Scientist: The target is a CARDB domain-containing protein from Bacteria candidate phyla. The site mixes exposed strand backbone, tryptophans, basic side chains and greasy loops. How does a nanobody satisfy polar groups there while covering the nonpolar ones?

The target sequence: MPLHGSRLLTVTALLLALPLAEAAADPKLTLTTWRIEPSTVKENQPWTVKLWVGNLGNEAPKKPFTVQVLGCDKEYAKCEKVYATQEIKTGTPDLAPGKLPGREIVMEIKQGLAKGEHFILVVVDAKKDNGDSIRKQVRVPVGFQKF

The starting nanobody: EVQLLESGGGLVQAGDSLRLSCAASGRTFGIGLMGWFRQAPGKEREFVAAIDEEDGSTYYADSVKGRFTISRDNAKNTVYLQMNSLKPEDTAIYYCAAVRPPGYLRGNPNPPLGYWGQGTQVTVSS

Predicted structure:
């Protein structure tokens, strides 16, 4: 009985093939469009990020997923401020494969922003419950006047 | 409104290449996706490829990664799908699709809409 030459026992690839086949049949949630509301964000006032999430995969999502709006530095190297987090239930037609524009998600943010340019990251499926996350960098100018 | 006009489909042999075009009219480039879906006879429509109009990010179905490339020409309001190493399994009607971003009408938010072209047939014989 060889003590450490049992590499033939690692050829039980049949067990590994089943998980790989399961991973190939995925939903693929993505951000199809978005909007900041109001169109001119005012200093120290509440504001909203509206998202539309579509499914570019071949299956409907079967698990709830988390959407986040994060505050970041200018380079998006640190995104530690959490402006909003929401768990999105699934099982509705707007998340079926190929539906456009997809599910509307309203991220209300009561915390106002200081005057200036802000950098946010919109994360769809942050915990990767239904495949890969989508991360979208968005600039938000605050305190600009519109005439 | 937005109209999407596909072209470039046809009959080819396995291993060949084709380039599909989708010209958008009435469209405003913005913060939405544009891309391609396909539907083979007797099957559900499936995603092929998409490009984010704002930042140029691209997305591909696993079945086409490495063979297909999506690109855009903003000056012509046109999105292209370069299809290389075509297989009989790629036989389908290819639809261009786009999301018109949300807007405002007299200060009220206006929702986004999905738009579809009429499709172009791609047939790959063995």
């Amino acid at each position: 009985m060889p003590l450490h030459g049992s590499r033939l026992l690692t050829v039980t690839a049949l067990l590994l093939a089943l998980p790989l086949a399961e991973a190939a049949a995925d939903p693929k949630l993505t951000l199809t469009t978005w909007r900041i509301e109001p169109s001119t964000v005012k200093e120290n006032q509440p504001w909203t990020v509206k998202l539309w999430v579509g499914n570019l995969g071949n299956e409907a999502p079967k698990k709830p997923f988390t959407v986040q709006v994060l505050g970041c530095d200018k380079e998006y190297a640190k995104c530690e401020k959490v402006y909003a987090t929401q768990e999105i239930k699934t099982g509705t037609p707007d998340l079926a494969p190929g539906k456009l524009p997809g599910r509307e998600i309203v991220m209300e943010i009561k915390q106002g922003l200081a005057k200036g340019e802000h950098f946010i990251l919109v994360v769809v499926d942050a915990k990767k419950d239904n495949g890969d996350s989508i991360r979208k960098q968005v600039r938000v100018p605050v305190g600009f006047q519109k005439f | 409104e937005v109209q999407l006009l596909e072209s470039g489909g046809g009959l080819v042999q396995a291993g060949d290449s084709l380039r599909l075009s989708c010209a958008a009219s009435g469209r405003t480039f913005g913060i939405g996706l544009m891309g391609w879906f396909r539907q083979a006879p007797g099957k559900e429509r499936e995603f092929v490829a998409a490009i984010d109009e704002e930042d140029g990010s691209t997305y591909y179905a696993d079945s086409v990664k490495g063979r297909f490339t999506i690109s855009r020409d903003n000056a012509k309001n046109t999105v292209y799908l370069q299809m290389n190493s075509l297989k009989p399994e790629d036989t389908a009607i290819y639809y261009c699709a786009a999301v018109r971003p949300p807007g405002y009408l007299r200060g009220n938010p206006n929702p986004p809409l999905g738009y579809w072209g009429q499709g172009t047939q791609v047939t790959v014989s063995s």

Colleague: We can compare substitutions against the incumbent, the best design so far. Every structure and every shift in binding here is computed, with no measurement to confirm it. Numbering runs sequentially along each chain, not by an antibody scheme, and residues are the binder's unless called the target's.

Scientist: Round one pairs A97->P with N110->V, both in CDR3. A97 grazes target L100, and N110 grazes target R35. True or false: this is predicted to cost some binding.

Colleague: True, binding is predicted to fall. P97 rests against target L100 and the V110 backbone hydrogen-bonds to target R35, but L33 loses its backbone hydrogen bond with target T32, and D55 its salt bridge to target K136. Those losses may outweigh the gains.

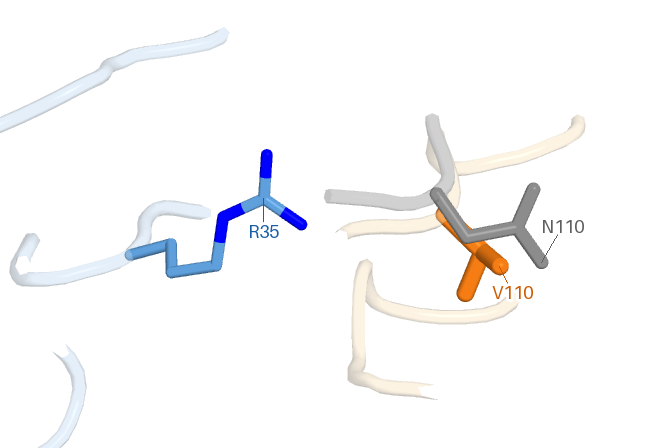
N110->V beside target R35, with the old side chain gray, the new one orange and target residues blue. Dashes in these pictures mark polar contacts in a single prediction; the discussion ignores those that don't recur across predictions.

Scientist: Next come I31->F in CDR1 and N110->G. I31 lies against target W34, its backbone hydrogen-bonded to target T33. Is this expected to be a weaker binder?

Colleague: No, predicted binding is about the same. F31 finds no steady contact, G110 still grazes target R35, and G103 loses its backbone hydrogen bond to that arginine. Y59 gains contact with target T30 and L56, perhaps compensating. The incumbent stays.

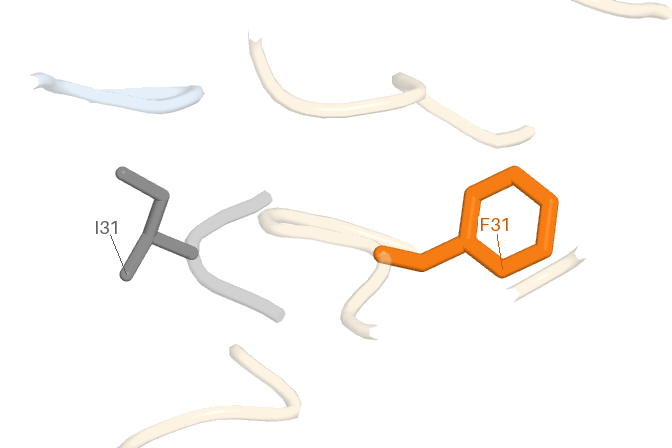
I31->F, with the old binder laid onto the new pose and no target residue near enough to draw.

Scientist: D55 in CDR2 forms a salt bridge with target K136. Does D55->T, together with A97->G, disrupt the association?

Colleague: Yes, severely, in the prediction. T55 hardly reaches the lysine, and G97 only brushes target L100. The D52 salt bridge and the L33 backbone bond also go. Losing the charge is a plausible cause, though glycine could also loosen the base of CDR3.

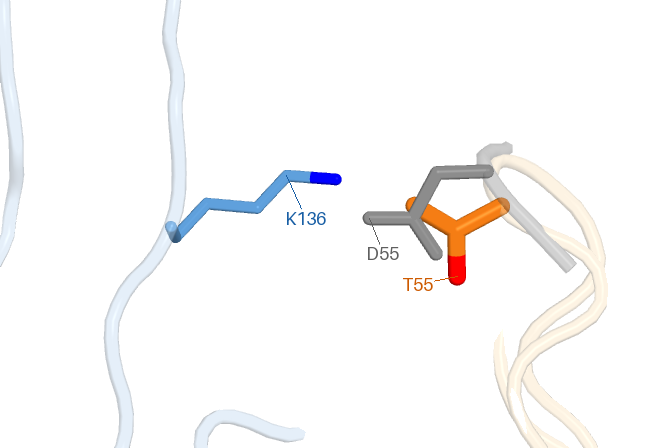
D55->T beside target K136.

Scientist: L33 in CDR1 lies on target T32 and pairs with its backbone, while the G103 backbone in CDR3 bonds to target R35. What is expected of L33->T with G103->Q?

Colleague: Much diminished binding is predicted. No reliable pose emerges, so contacts cannot explain it. Threonine offers less nonpolar surface and glutamine restricts the backbone more than glycine, so either could matter.

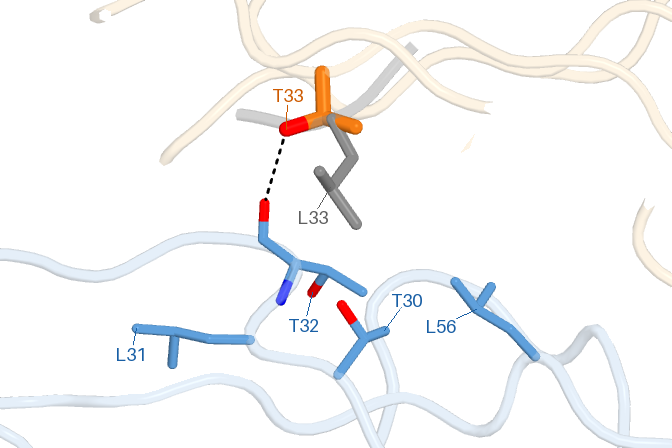
L33->T among target T30, L31, T32 and L56.

Scientist: Suppose D55->Q replaces that salt-bridging aspartate, and G114->D a CDR3 glycine that skims target L100 and P101. Is that worth synthesizing, judging by its predicted affinity?

Colleague: No, it is predicted to bind far worse. D114 and F37 meet target L100, but Q55 scarcely touches target K136, D52 loses its bridge, and L33 comes away from target T32. Both neutral replacements at 55 accompany large losses, suggesting the charge matters, though an acid against leucine may hurt too.

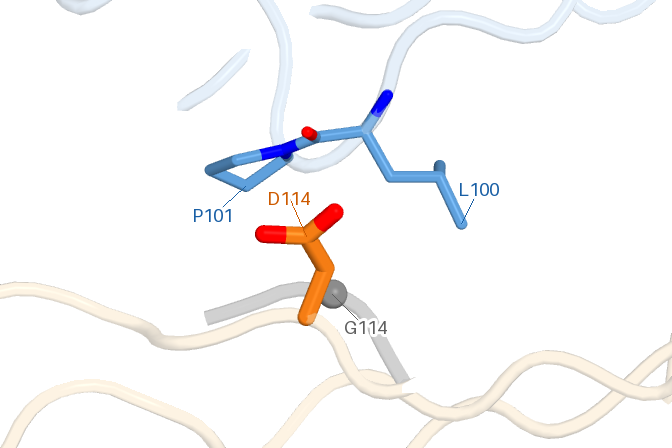
G114->D beside target L100 and P101.

Scientist: In CDR3, V99 nestles against target T33, L100 and P101, and Y104 lies along target R35. Could V99->L with Y104->D boost the computed affinity?

Colleague: No, predicted binding drops sharply, and the complex has no dependable pose. Leucine may crowd the valine's niche, or aspartate may be a poor exchange for a ring against arginine, despite its complementary charge.

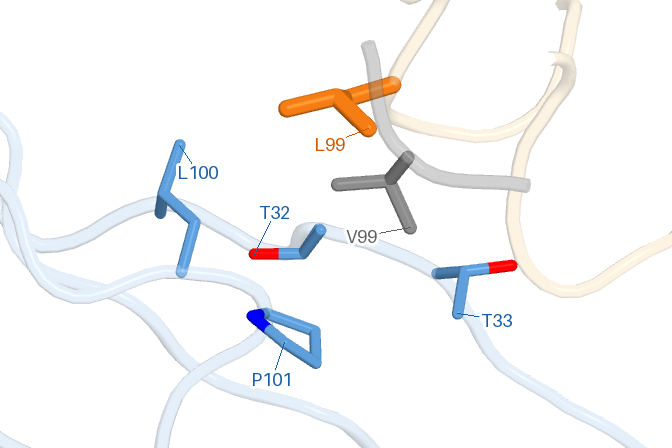
V99->L among target T32, T33, L100 and P101.

Scientist: Further along CDR3, P112 contacts target T33, W52 and P101, while L113 just brushes target P101. True or false: P112->G with L113->F is expected to cost binding.

Colleague: True, the predicted loss is large, with no trustworthy pose to inspect. Proline stiffens a loop and fits well against tryptophan, and glycine presumably gives up both benefits. The phenylalanine could contribute as well.

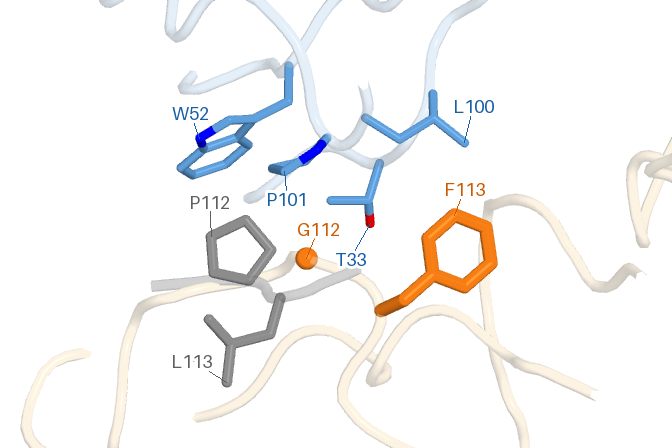
P112->G and L113->F near target T33, W52, L100 and P101.

Scientist: E54 in CDR2 also forms a salt bridge with target K136. Is E54->K predicted to make a weaker binder when paired with Y104->W, at the ring lying on target R35?

Colleague: Yes, far weaker by prediction, and the pose is uncertain. Lysine facing lysine could repel, or tryptophan could be too bulky. This pair cannot separate the two.

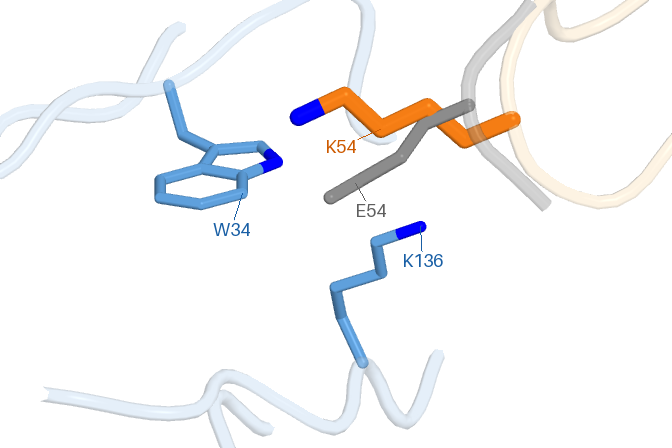
E54->K near target W34 and K136.

Scientist: Take L33->K and G103->N, at the residues whose backbones bond to target T32 and R35. Is association disrupted?

Colleague: Yes, it is predicted to weaken. K33 still lies on target T32 and bonds to the backbone of target L31 and T32. N103 keeps the bond to target R35, and Y104 gains one to the target S39 backbone. However, D52 and D55 lose their salt bridges and V99 leaves target T33. The added positive charge may unsettle the neighboring acids.

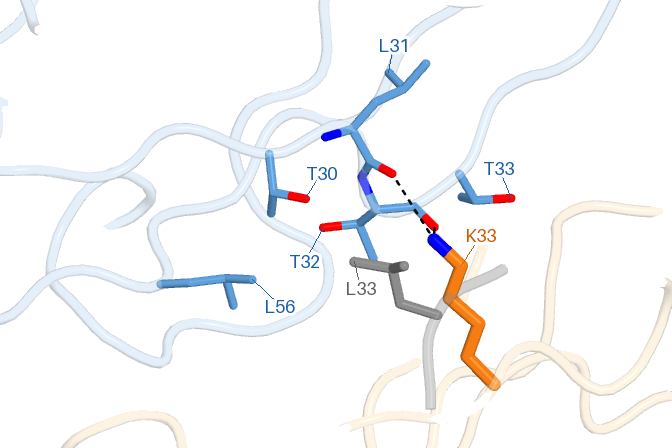
L33->K among target T30, L31, T32, T33 and L56.

Scientist: D52 and E54 in CDR2 each form a salt bridge with target K136. What is the expected outcome of D52->Y with E54->S?

Colleague: Improved binding is predicted, and both substitutions enter the new incumbent. Y52 hydrogen-bonds to the target L31 backbone and rests against target W34 and K136. S54 only skims those two, and framework F37 leaves target G98. With D55 still present, three acids around one lysine may have been redundant, whereas tyrosine adds buried surface and a hydrogen bond.

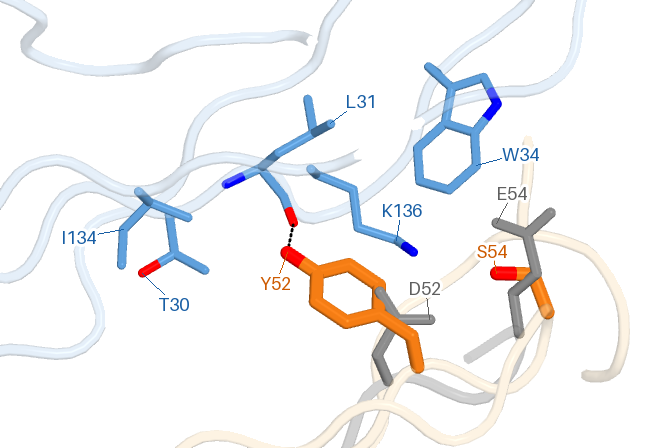
D52->Y and E54->S near target L31, W34 and K136.

Scientist: On that incumbent, is G103->A with P112->Y worth making? The glycine's backbone bonds to target R35, and the proline sits against target T33, W52 and P101.

Colleague: No, it is expected to bind much worse, and no convincing pose is found. Variants with a smaller and a larger residue at 112 both fare badly, hinting that proline's shape matters, though each carries a second substitution.

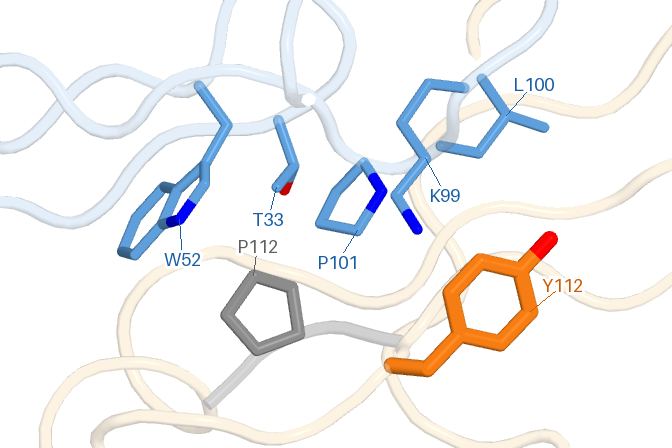
P112->Y near target T33, W52 and P101, with the variant laid onto the earlier design's pose.

Scientist: Y52 now bonds to the target L31 backbone and covers target W34 and K136, while P109 in CDR3 grazes target R35. Could Y52->L with P109->Y boost the modelled binding?

Colleague: No, the pair is predicted to reduce it. L52 only grazes target L31 and T32, and Y109 merely skims target E37, K50 and W52. I31 leaves target W34, and framework contacts shift. Leucine lacks both the ring and the hydroxyl, which may explain the decline.

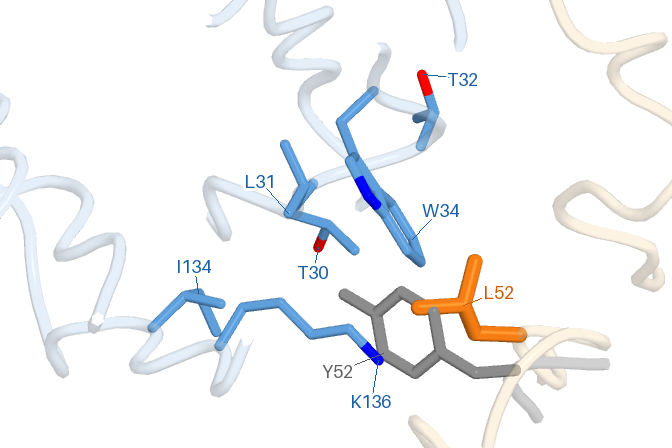
Y52->L near target L31, T32, W34 and K136.

Scientist: Y52->K replaces the same tyrosine, and P102->F a CDR3 proline set against target T33, R35 and W52. True or false: the pair lowers the computed binding.

Colleague: True, a great deal is predicted to be lost, and no pose is reliable. A positive charge near target K136 may be unwelcome, and phenylalanine may not fit where compact proline does.

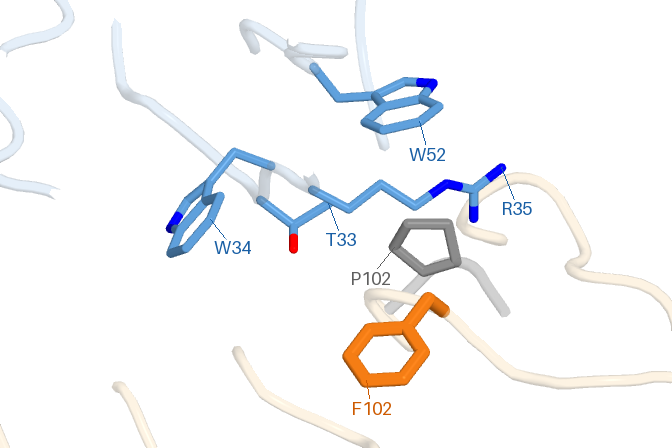
P102->F near target T33, W34, R35 and W52.

Scientist: Y59 in CDR2 leans on target K28 and I134. Is Y59->W expected to weaken binding alongside G103->D, at the glycine bonded to target R35?

Colleague: Yes, the modelled binding is weaker. W59 lies on target T30 instead, and D103 holds no steady contact. Y104 gains a hydrogen bond to target E37, but I31 leaves target W34, P102 leaves target T33, and the L33 backbone bond goes. The binder seems to sit differently, and either substitution could be responsible.

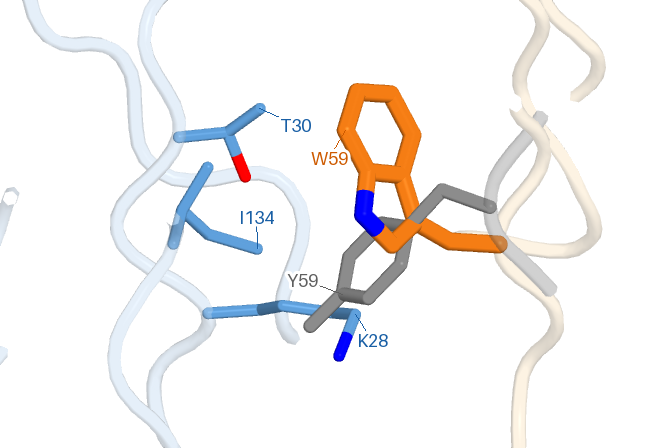
Y59->W near target K28, T30 and I134.

Scientist: L33 lies on target T32, and V99 on target T33, L100 and P101. Does L33->N with V99->T disrupt association?

Colleague: Yes, the prediction is far poorer, with no credible pose. Threonine has nearly valine's shape, and asparagine roughly leucine's, so added polarity at these packed positions is a reasonable suspect.

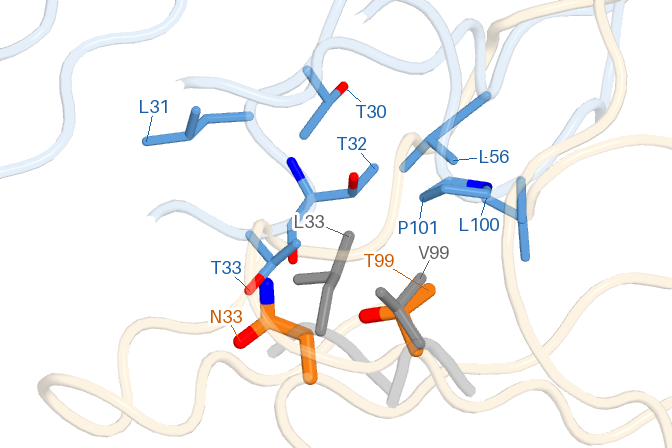
V99->T and L33->N near target T32, T33, L100 and P101, with the variant laid onto the earlier design's pose.

Scientist: G32 in CDR1 makes only glancing contact with target T32 and T33, as P109 does with target R35. What is expected of G32->S with P109->Y?

Colleague: Predicted binding improves, so both are carried forward. S32 hydrogen-bonds to the target T32 backbone and to target T33, which it also lies against. Y109 just brushes target W52. The L33 backbone bond goes, I31 leaves target W34, and V99 leaves target P101. A small hydroxyl suits this polar strand, making serine the likelier contributor, although no variant tests it alone.

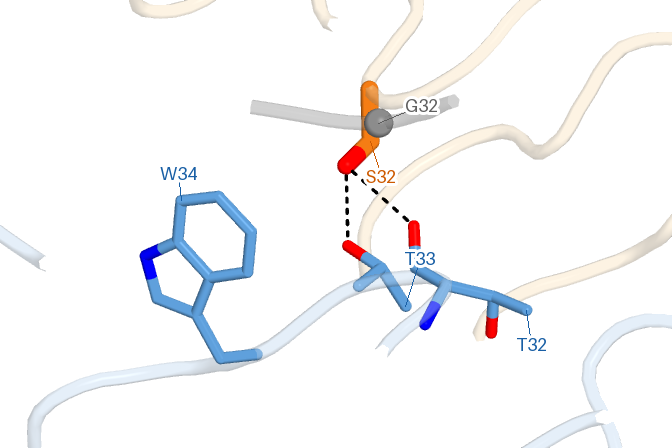
G32->S beside target T32, T33 and W34.

Scientist: Which design comes out best overall?

Colleague: That one, carrying G32->S, D52->Y, E54->S and P109->Y. It is predicted to bind far better than the start, with a confidently modelled interface.

Its sequence: EVQLLESGGGLVQAGDSLRLSCAASGRTFGISLMGWFRQAPGKEREFVAAIYESDGSTYYADSVKGRFTISRDNAKNTVYLQMNSLKPEDTAIYYCAAVRPPGYLRGNYNPPLGYWGQGTQVTVSS

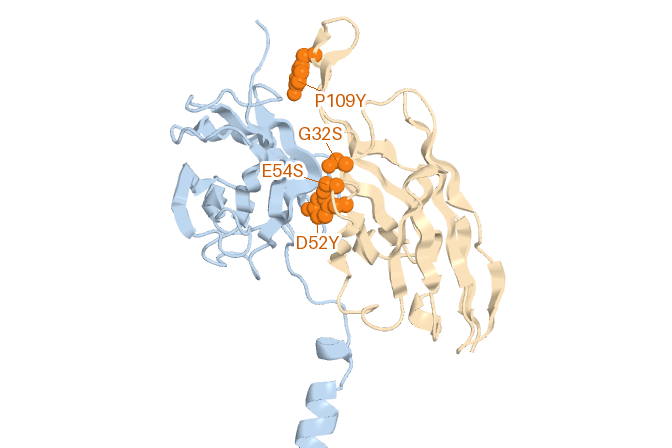
The final complex, with the target pale blue, the binder pale orange and side chains that differ from the start as orange spheres.

Scientist: So what does this target want from a binder?

Colleague: The predictions favor small polar groups and snug packing along the strand from target T30 to R35. S32 supplies hydrogen bonds, with nonpolar L33 against target T32. Around target W34 and K136, they favor an aromatic hydrogen-bonding residue, Y52, and one acid, D55. S54 lies against the tryptophan, S57 bonds to the lysine, and Y59 covers target I134.

In CDR3 they favor compact nonpolar residues, with V99 against target T33 and L100, and P102 and P112 against target T33 and W52. Y104 lies along target R35, and glycine is preferred at 103. Framework F37 and F47 cover target L56, while W116 covers target G98 and L100.

Because substitutions come in pairs, individual blame remains an inference. Still, the predictions argue against lysines facing target K136, neutralizing D55, polar side chains at binder position 33, and changing the size or polarity of V99, P102 or P112.